Nanobody design against a YpoC-like protein

The target is the YpoC-like domain-containing protein of Pontibacillus yanchengensis, possibly a single domain of it: MYSIDSIDTWKKERDYIASLYKSRQNQKASSCMEKHIIGFIQSLYQLNEREYRDDASIHKDIEGFQYKPMNTVDRLTFIDHSKQHYHAYIQLDELYESLEKQFAKAKVLKKKDQS

The starting nanobody, numbered sequentially rather than by an antibody scheme: QVQLQESGGGLVQTGGSLRLSCKASGRTSDVKIYAWSRQAPGKQREFVASIFVFFGIAYYSGSVKGRFTVSRDNAKETVYLQMNDLKPEDSAVYYCAAIEIIGFGSSRTVEYYWGRGTQVTVSS

Predicted starting complex, target first:
């Protein structure tokens, strides 16, 4: 699952996930959140034209990416560690919004380079 | 690695207040969370409060919520625990912890660094 497909999947599922936190089904919400955290990382790699590998290099790769939300590593670290709490949902939603803006920015800049 | 020095413990009366400090030194760039735990005689060490370095978001155990506040001074590399409305049940050795997180995904590592602790005694 890559790029805009991951963003669209988040948009379709985020209200359901919020309802899980509100009904105190935090473990179920946390499991759903893990899927979307992975989807976010995979899309970020695709945006930067890098092959995703689930290993220790993710931390350093993201630090070097040209197109990324501000403070991506710190924000993801908080979200991953705090999945049991609604605050993680809020931060992931903000991170996905920022990612969508990065895709729009990259699309414009790449078209200019092709001209 | 990370070294932690707690201070500010002591004897206080029920209903009183005390402020603990934890000075972090060494290689702190990968510390993502600071926490306070406590251990009373004959009991297991228990979580008191934590604070995320980046967001400043704090979490508390139920027994201290509303009475204790954790905070951090970024410039001084110091974490504080303000303890108000103290009760005899709060008597314990209080430990500061630094939680270092490196990487993400299946290769992520998490390391804990602990201070020596500072004694808090609340008299009836």
């Amino acid at each position: 699952m890559y790029s805009i497909d991951s963003i669209d999947t988040w948009k379709k599922e985020r209200d359901y996930i919020a309802s899980l936190y509100k009904s105190r089904q935090n473990q179920k919400a946390s499991s759903c959140m893990e899927k979307h955290i992975i989807g976010f990382i995979q899309s970020l790699y695709q945006l930067n034209e890098r092959e995703y590998r689930d290993d220790a290099s993710i931390h350093k790769d993201i630090e070097g990416f040209q197109y990324k939300p501000m403070n991506t590593v710190d924000r993801l670290t908080f979200i991953d560690h705090s999945k049991q709490h609604y605050h993680a949902y809020i931060q992931l939603d903000e991170l996905y919004e920022s990612l969508e803006k990065q895709f729009a920015k990259a699309k414009v800049l790449k078209k200019k380079d092709q001209s | 690695q990370v070294q932690l020095q707690e201070s500010g413990g002591g004897l206080v009366q029920t209903g009183g207040s005390l402020r603990l400090s934890c000075k972090a030194s060494g290689r702190t760039s990968d510390v993502k969370i600071y926490a306070w735990s406590r251990q009373a005689p004959g009991k297991q060490r228990e979580f008191v409060a934590s604070i995320f370095v980046f967001f400043g978001i704090a979490y508390y155990s139920g027994s201290v919520k509303g009475r204790f506040t954790v905070s951090r001074d970024n410039a001084k590399e110091t974490v504080y625990l303000q303890m108000n409305d103290l009760k005899p049940e709060d008597s314990a050795v209080y430990y500061c912890a630094a939680i270092e997180i490196i990487g993400f995904g299946s290769s992520r590592t998490v390391e804990y660094y602990w201070g020596r602790g500072t004694q808090v005694t609340v008299s009836s």

Every structure and outcome here is a computed prediction, not a measurement.

Variant 1. Does Gly105→Leu in CDR3 make this nanobody a better binder? Prediction: yes, it does. Glycine has no steady contact, whereas leucine packs against target Glu34, Ile37, Ile38 and Asp80, and its backbone hydrogen-bonds to that aspartate. The added side chain probably covers greasy helix surface that glycine leaves unused. This variant becomes the incumbent, the best design so far and the base for further replacements.

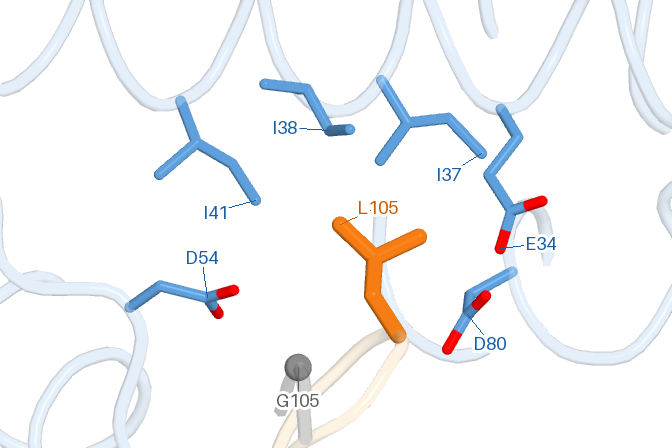
Gly105→Leu near target Ile37, Ile38 and Asp80, with the old side chain gray, the new one orange and target residues blue. In every panel, a dashed line is a polar contact in that particular model; the text follows the consensus of the predictions, so the two can differ.

Variant 2. Can Phe104→Arg with Arg108→Phe, both in CDR3, be regarded as beneficial for engaging the target? Prediction: no, the pair is severely detrimental. In the incumbent, Phe104 rests on target Ile58, Val73, Leu76 and Thr77, while Arg108 forms a salt bridge with target Asp80. The variant cannot be placed reliably. Putting a charge on a hydrophobic patch and removing an ion pair could each be responsible.

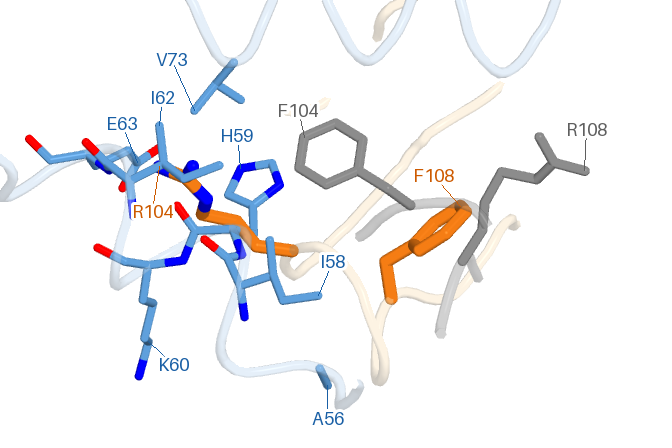
Phe104→Arg and Arg108→Phe laid onto the incumbent's pose, with target Ile58, His59 and Val73.

Variant 3. How would you rate Phe54→Lys in CDR2 together with Phe104→Ile? Prediction: harmful to binding, most likely. Lys54 forms a salt bridge with target Asp74 but gives up the ring's packing on Asn71 and Arg75, and binder Lys32 loses its own bridge to that aspartate. Ile104 keeps target Ile58 and Leu76 and reaches Asp80, but leaves Val73 and Thr77. The lysines may compete for one partner, though neither replacement can be blamed alone.

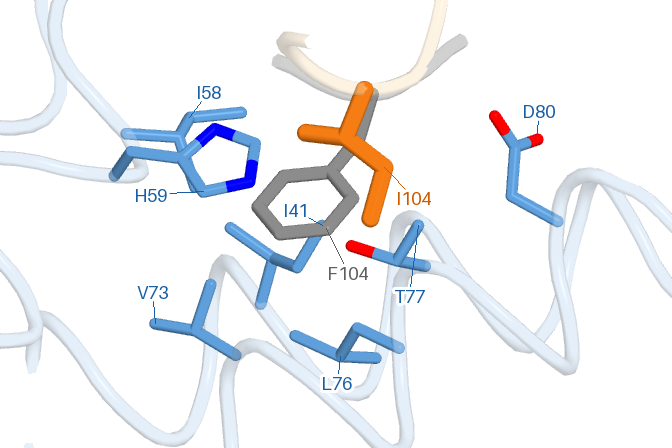
Phe104→Ile among target Ile58, Val73, Leu76 and Thr77.

Variant 4. Is binding impaired by Phe54→Arg alone? Prediction: yes, it is impaired. Phenylalanine lies across target Asn71, Asp74 and Arg75, but arginine retains only Asn71. The pose shifts, separating binder Phe55 from target Gln91 and binder Ser107 from target Asp55. A flat, neutral ring seems to suit this polar surface better than a flexible, charged chain.

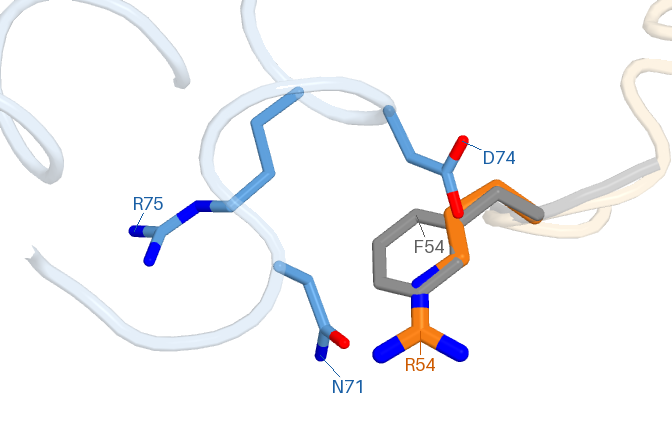
Phe54→Arg beside target Asn71, Asp74 and Arg75.

Variant 5. Is the interaction likely to be reinforced by Ile33→Thr in CDR1 and Phe52→His in CDR2? Prediction: no, it is likely undermined. Thr33 loses the isoleucine's contact with target His81. His52 keeps target Phe78 but no longer covers Thr77 or His81. Both replacements are smaller and more polar, and probably thin the packing on this helix, even though binder Phe104 gains contacts elsewhere.

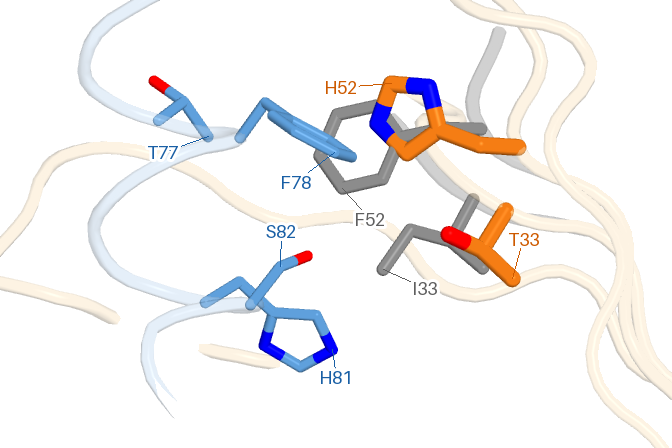
Ile33→Thr and Phe52→His near target Thr77, Phe78 and His81.

Variant 6. Relative to the incumbent, would Gly103→Tyr in CDR3 raise or lower binding? Prediction: lower it sharply, most likely. The glycine backbone hydrogen-bonds to target His59. Tyrosine loses that bond and only grazes the target from Ala56 to His59, while binder Ser107 lets go of target Asp55. The loop may need glycine's small size or backbone freedom to sit this close.

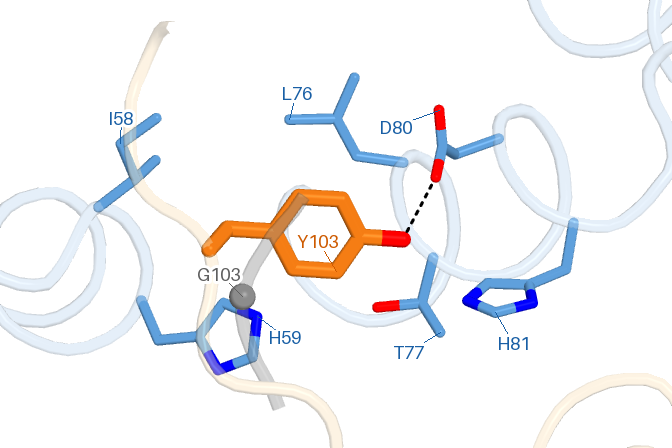
Gly103→Tyr near target Ile58 and His59.

Variant 7. Do Lys32→Tyr in CDR1 and Phe54→Arg make a better binder? Prediction: no, a worse one. Tyr32 trades lysine's salt bridge with target Asp74 for a hydrogen bond and packing, and still touches Thr77. Arg54 now bridges to that aspartate but lacks the ring's contacts with target Asn71 and Arg75. Since Arg54 is unfavorable alone, it is the likelier cause.

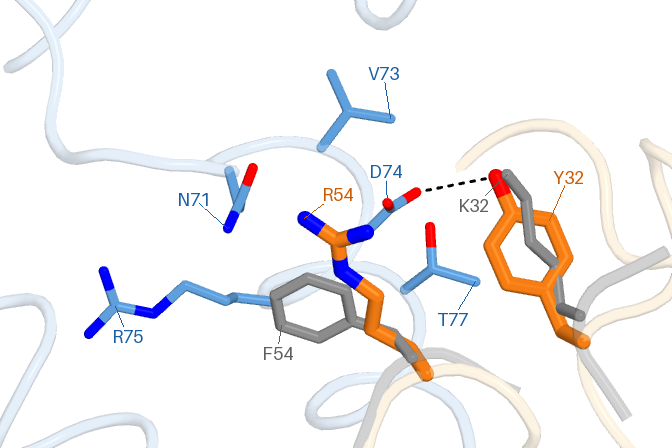
Lys32→Tyr and Phe54→Arg around target Asn71, Asp74, Arg75 and Thr77.

Variant 8. Can Val110→Glu in CDR3 be considered beneficial for engaging the target? Prediction: yes, it is beneficial. Valine makes no lasting contact, and glutamate only brushes target His81, while binder Arg108 adds packing on target Asp80. The acid may complement the histidine or steady the loop, but such sparse contacts do not fully explain the gain. Glu110 joins Leu105 in the new incumbent.

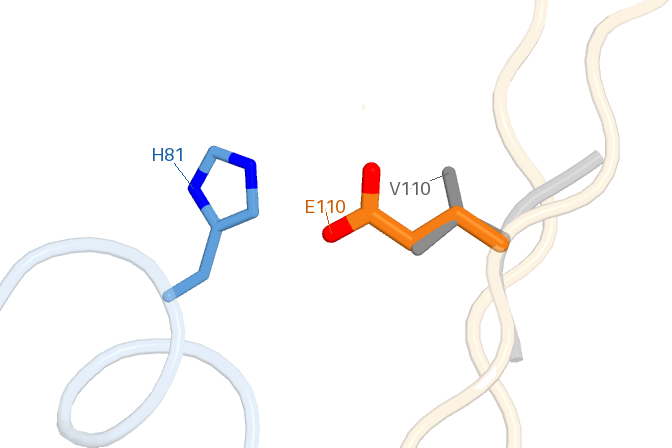
Val110→Glu beside target His81.

Variant 9. How would you rate Lys32→Tyr by itself? Prediction: neutral for binding, most likely. The salt bridge to target Asp74 again gives way to a hydrogen bond and packing, with the Thr77 contact preserved. The two arrangements appear roughly equivalent, which supports blaming Arg54 in variant 7. The incumbent keeps its lysine.

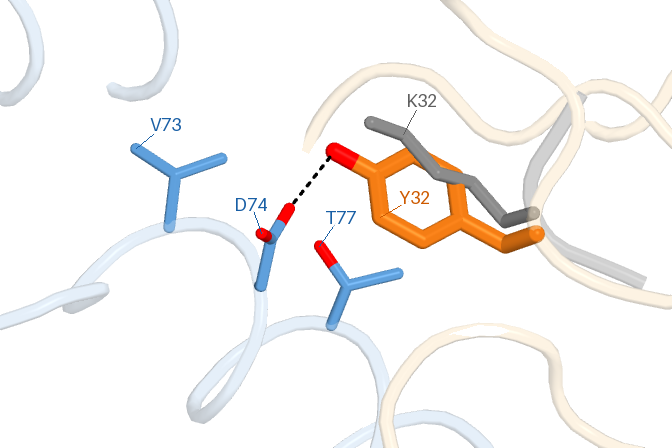
Lys32→Tyr beside target Val73, Asp74 and Thr77.

Variant 10. Is binding impaired by Phe54→Arg combined with Ser107→Asn in CDR3? Prediction: yes, it is. Arg54 hydrogen-bonds to target Asn71 and pairs with Asp74, but the packing on Arg75 disappears, and binder Phe55 again loses target Gln91. Asn107 exchanges serine's hydrogen bond to the target Asp55 backbone for one to Asp54. New polar bonds apparently do not make up for the ring, though the asparagine's own effect is unresolved.

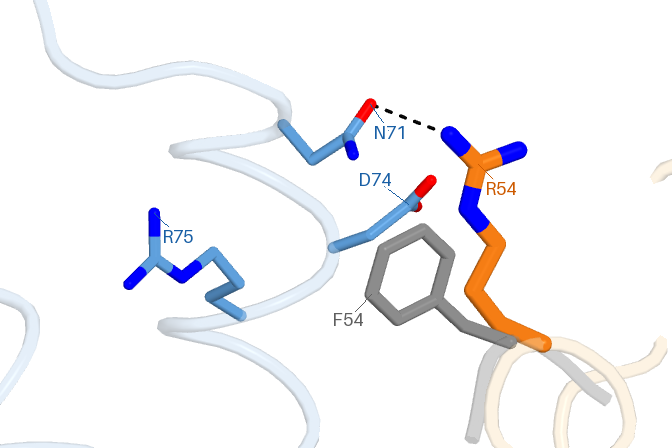
Phe54→Arg with target Asn71, Asp74 and Arg75.

Variant 11. Is the interaction likely to be reinforced by Phe55→Tyr in CDR2 and Phe104→Leu? Prediction: yes, it is likely reinforced. Tyr55 preserves the ring's packing on target Arg75, Phe78 and Gln91 and adds a hydrogen bond to the glutamine. Leu104 holds target Ile58, Leu76 and Thr77 while releasing Ile41, His59 and Val73, and binder Leu105 moves from target Ile37 to Ile41. The new bond, an easier fit of CDR3, or both may account for the gain. The incumbent takes both replacements.

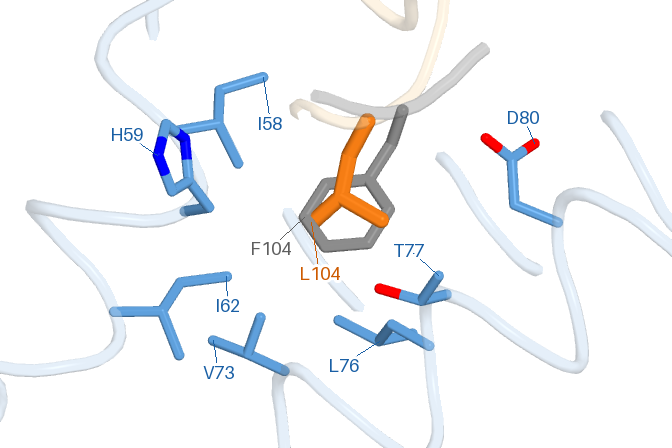
Phe104→Leu among target Ile58, Leu76 and Thr77.

Variant 12. Compared with the incumbent, would Ile101→Ser and Arg108→Leu, both in CDR3, raise or lower binding? Prediction: lower it greatly, most likely. Ile101 normally packs on target Thr77 and His81, and Arg108 pairs with target Asp80. With both replaced, no dependable pose emerges. As in variant 2, losing the arginine is a plausible cause, but a second replacement clouds the inference.

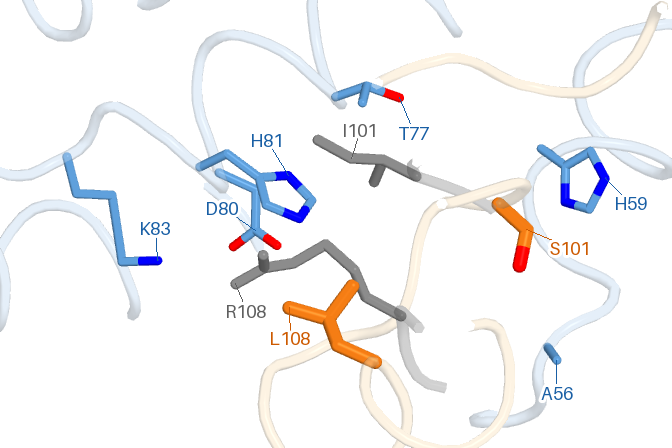
Ile101→Ser and Arg108→Leu laid onto the incumbent's pose, near target Thr77, Asp80 and His81.

Variant 13. Does Glu110→Arg make the nanobody a better binder? Prediction: no, a worse one. In the current incumbent, glutamate hydrogen-bonds to target His81. Arginine does too, and adds packing, so lost contacts are not the explanation. Charge may be, since glutamate fares better here than either neutral valine or positive arginine.

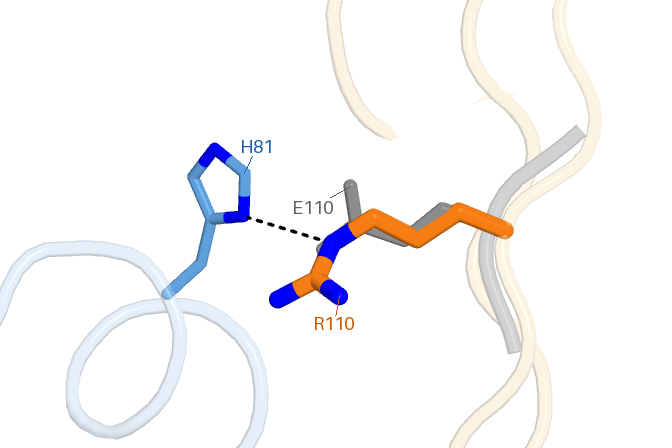
Glu110→Arg beside target His81.

Variant 14. Can Ser106→Thr in CDR3 be regarded as beneficial for engaging the target? Prediction: no, it is inconsequential. Serine has no persistent partner, while threonine touches and hydrogen-bonds to target Asp54. Meanwhile, binder Ser107 stops packing on target Asp55. These changes may cancel, or an exposed hydrogen bond may offer little over one with water. Ser106 stays.

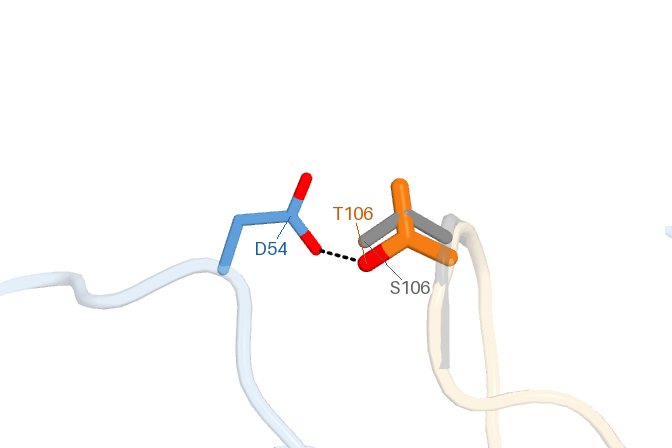
Ser106→Thr beside target Asp54.

Variant 15. How would you rate Phe52→Thr together with Phe54→Leu? Prediction: harmful to binding, most likely. Thr52 keeps target Phe78 but loses Thr77, and Leu54 keeps target Asp74 and Arg75 but loses Asn71. Binder Tyr55 also slips off target Arg75. The smaller side chains probably cover less of the helix than the CDR2 rings do, although their separate costs are unknown.

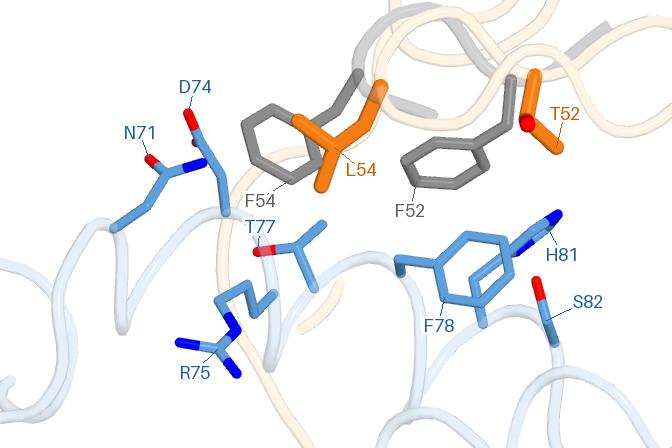
Phe52→Thr and Phe54→Leu along target Asn71, Asp74, Arg75, Thr77 and Phe78.

Variant 16. Is binding impaired by Leu104→Lys? Prediction: yes, severely. Leucine nestles against target Ile58, Leu76 and Thr77, whereas the lysine variant finds no credible placement. Burying a charge on this largely nonpolar patch is probably too costly. This single replacement also suggests that Arg104 could have been enough to disrupt variant 2.

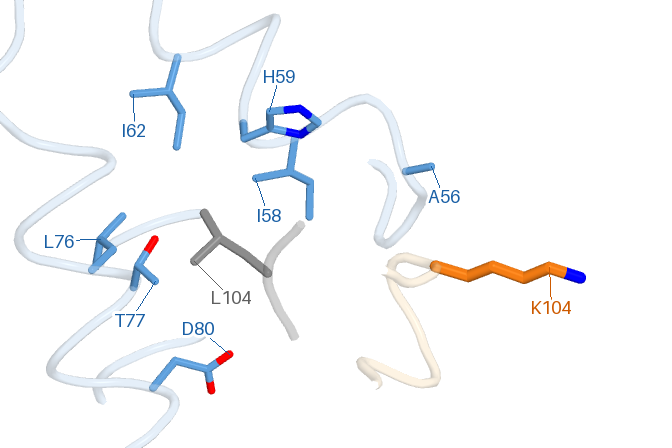
Leu104→Lys laid onto the incumbent's pose, near target Ile58, Leu76 and Thr77.

Variant 17. Is the interaction likely to be strengthened by Val31→Ile in CDR1 and Tyr55→Glu? Prediction: no, it is likely weakened. Neither residue at binder position 31 has a steady contact. Glu55 retains only target Phe78, losing tyrosine's packing on Arg75 and Gln91 and its hydrogen bond to the latter. No salt bridge to that arginine forms in return. The missing ring is the likelier cause, though it is not tested alone.

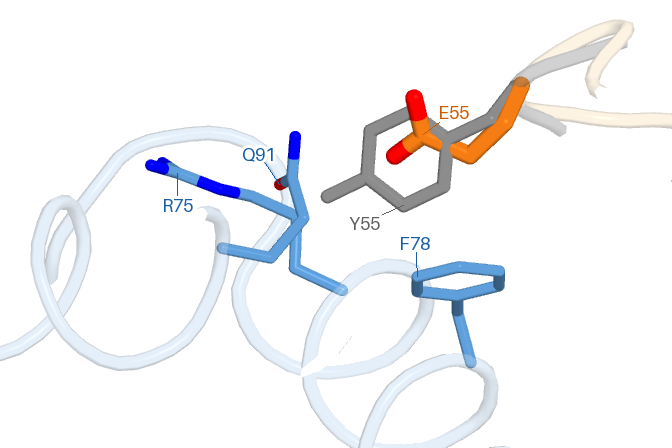
Tyr55→Glu among target Arg75, Phe78 and Gln91.

Variant 18. Relative to the incumbent, would Ile57→Pro in CDR2 and Leu104→Phe raise or lower binding? Prediction: lower it substantially, most likely. Pro57 still touches target Phe78 and His87, and Phe104 regains target His59 and Val73. However, binder Tyr55 loses both its hydrogen bond and its packing with target Gln91, and binder Phe54 leaves target Arg75. Earlier incumbents accommodate Phe104, so distortion of CDR2 by proline is a reasonable but unproven explanation.

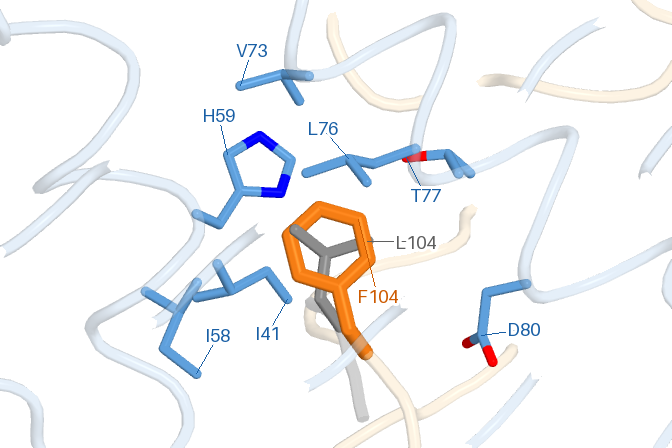
Leu104→Phe among target Ile58, His59, Val73, Leu76 and Thr77.

The best design overall is variant 11, which carries Phe55→Tyr, Phe104→Leu, Gly105→Leu and Val110→Glu. It has a confidently modelled interface and is predicted to bind far better than the starting nanobody.

Its sequence is: QVQLQESGGGLVQTGGSLRLSCKASGRTSDVKIYAWSRQAPGKQREFVASIFVFYGIAYYSGSVKGRFTVSRDNAKETVYLQMNDLKPEDSAVYYCAAIEIIGLLSSRTEEYYWGRGTQVTVSS

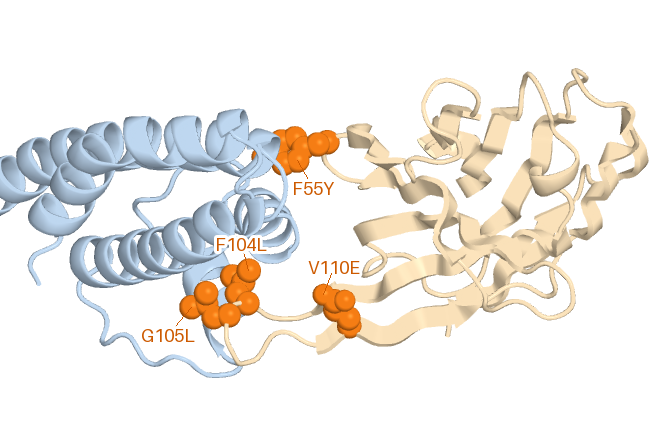
The final complex, with the target pale blue, the binder pale orange and the side chains that differ from the start as orange spheres.

What does this target want from a binder? In CDR3, the predictions favor hydrophobic side chains at positions 104 and 105, with leucines covering target Ile58, Leu76 and Thr77 on one hand and Ile38 and Ile41 on the other. They favor glycine at binder position 103 and glutamate at 110, facing target His81. Binder Arg108, paired with target Asp80, and binder Ile33 and Ile101, against target His81, look worth keeping, although they are only ever replaced alongside another residue.

In CDR2, the predictions favor aromatic rings at 52, 54 and 55, spread over the target from Asn71 to Phe78, with Tyr55 also bonding to target Gln91. The evidence is most direct at position 54. There is more freedom at binder position 32, which accepts lysine or tyrosine, and at 106, which accepts serine or threonine.

The predictions argue against positive charge at binder positions 54, 104 and 110, against bulk at 103 and, less certainly, against glutamate at 55 and proline at 57. On this surface, a new salt bridge or hydrogen bond is not expected to repay the loss of a well-seated ring.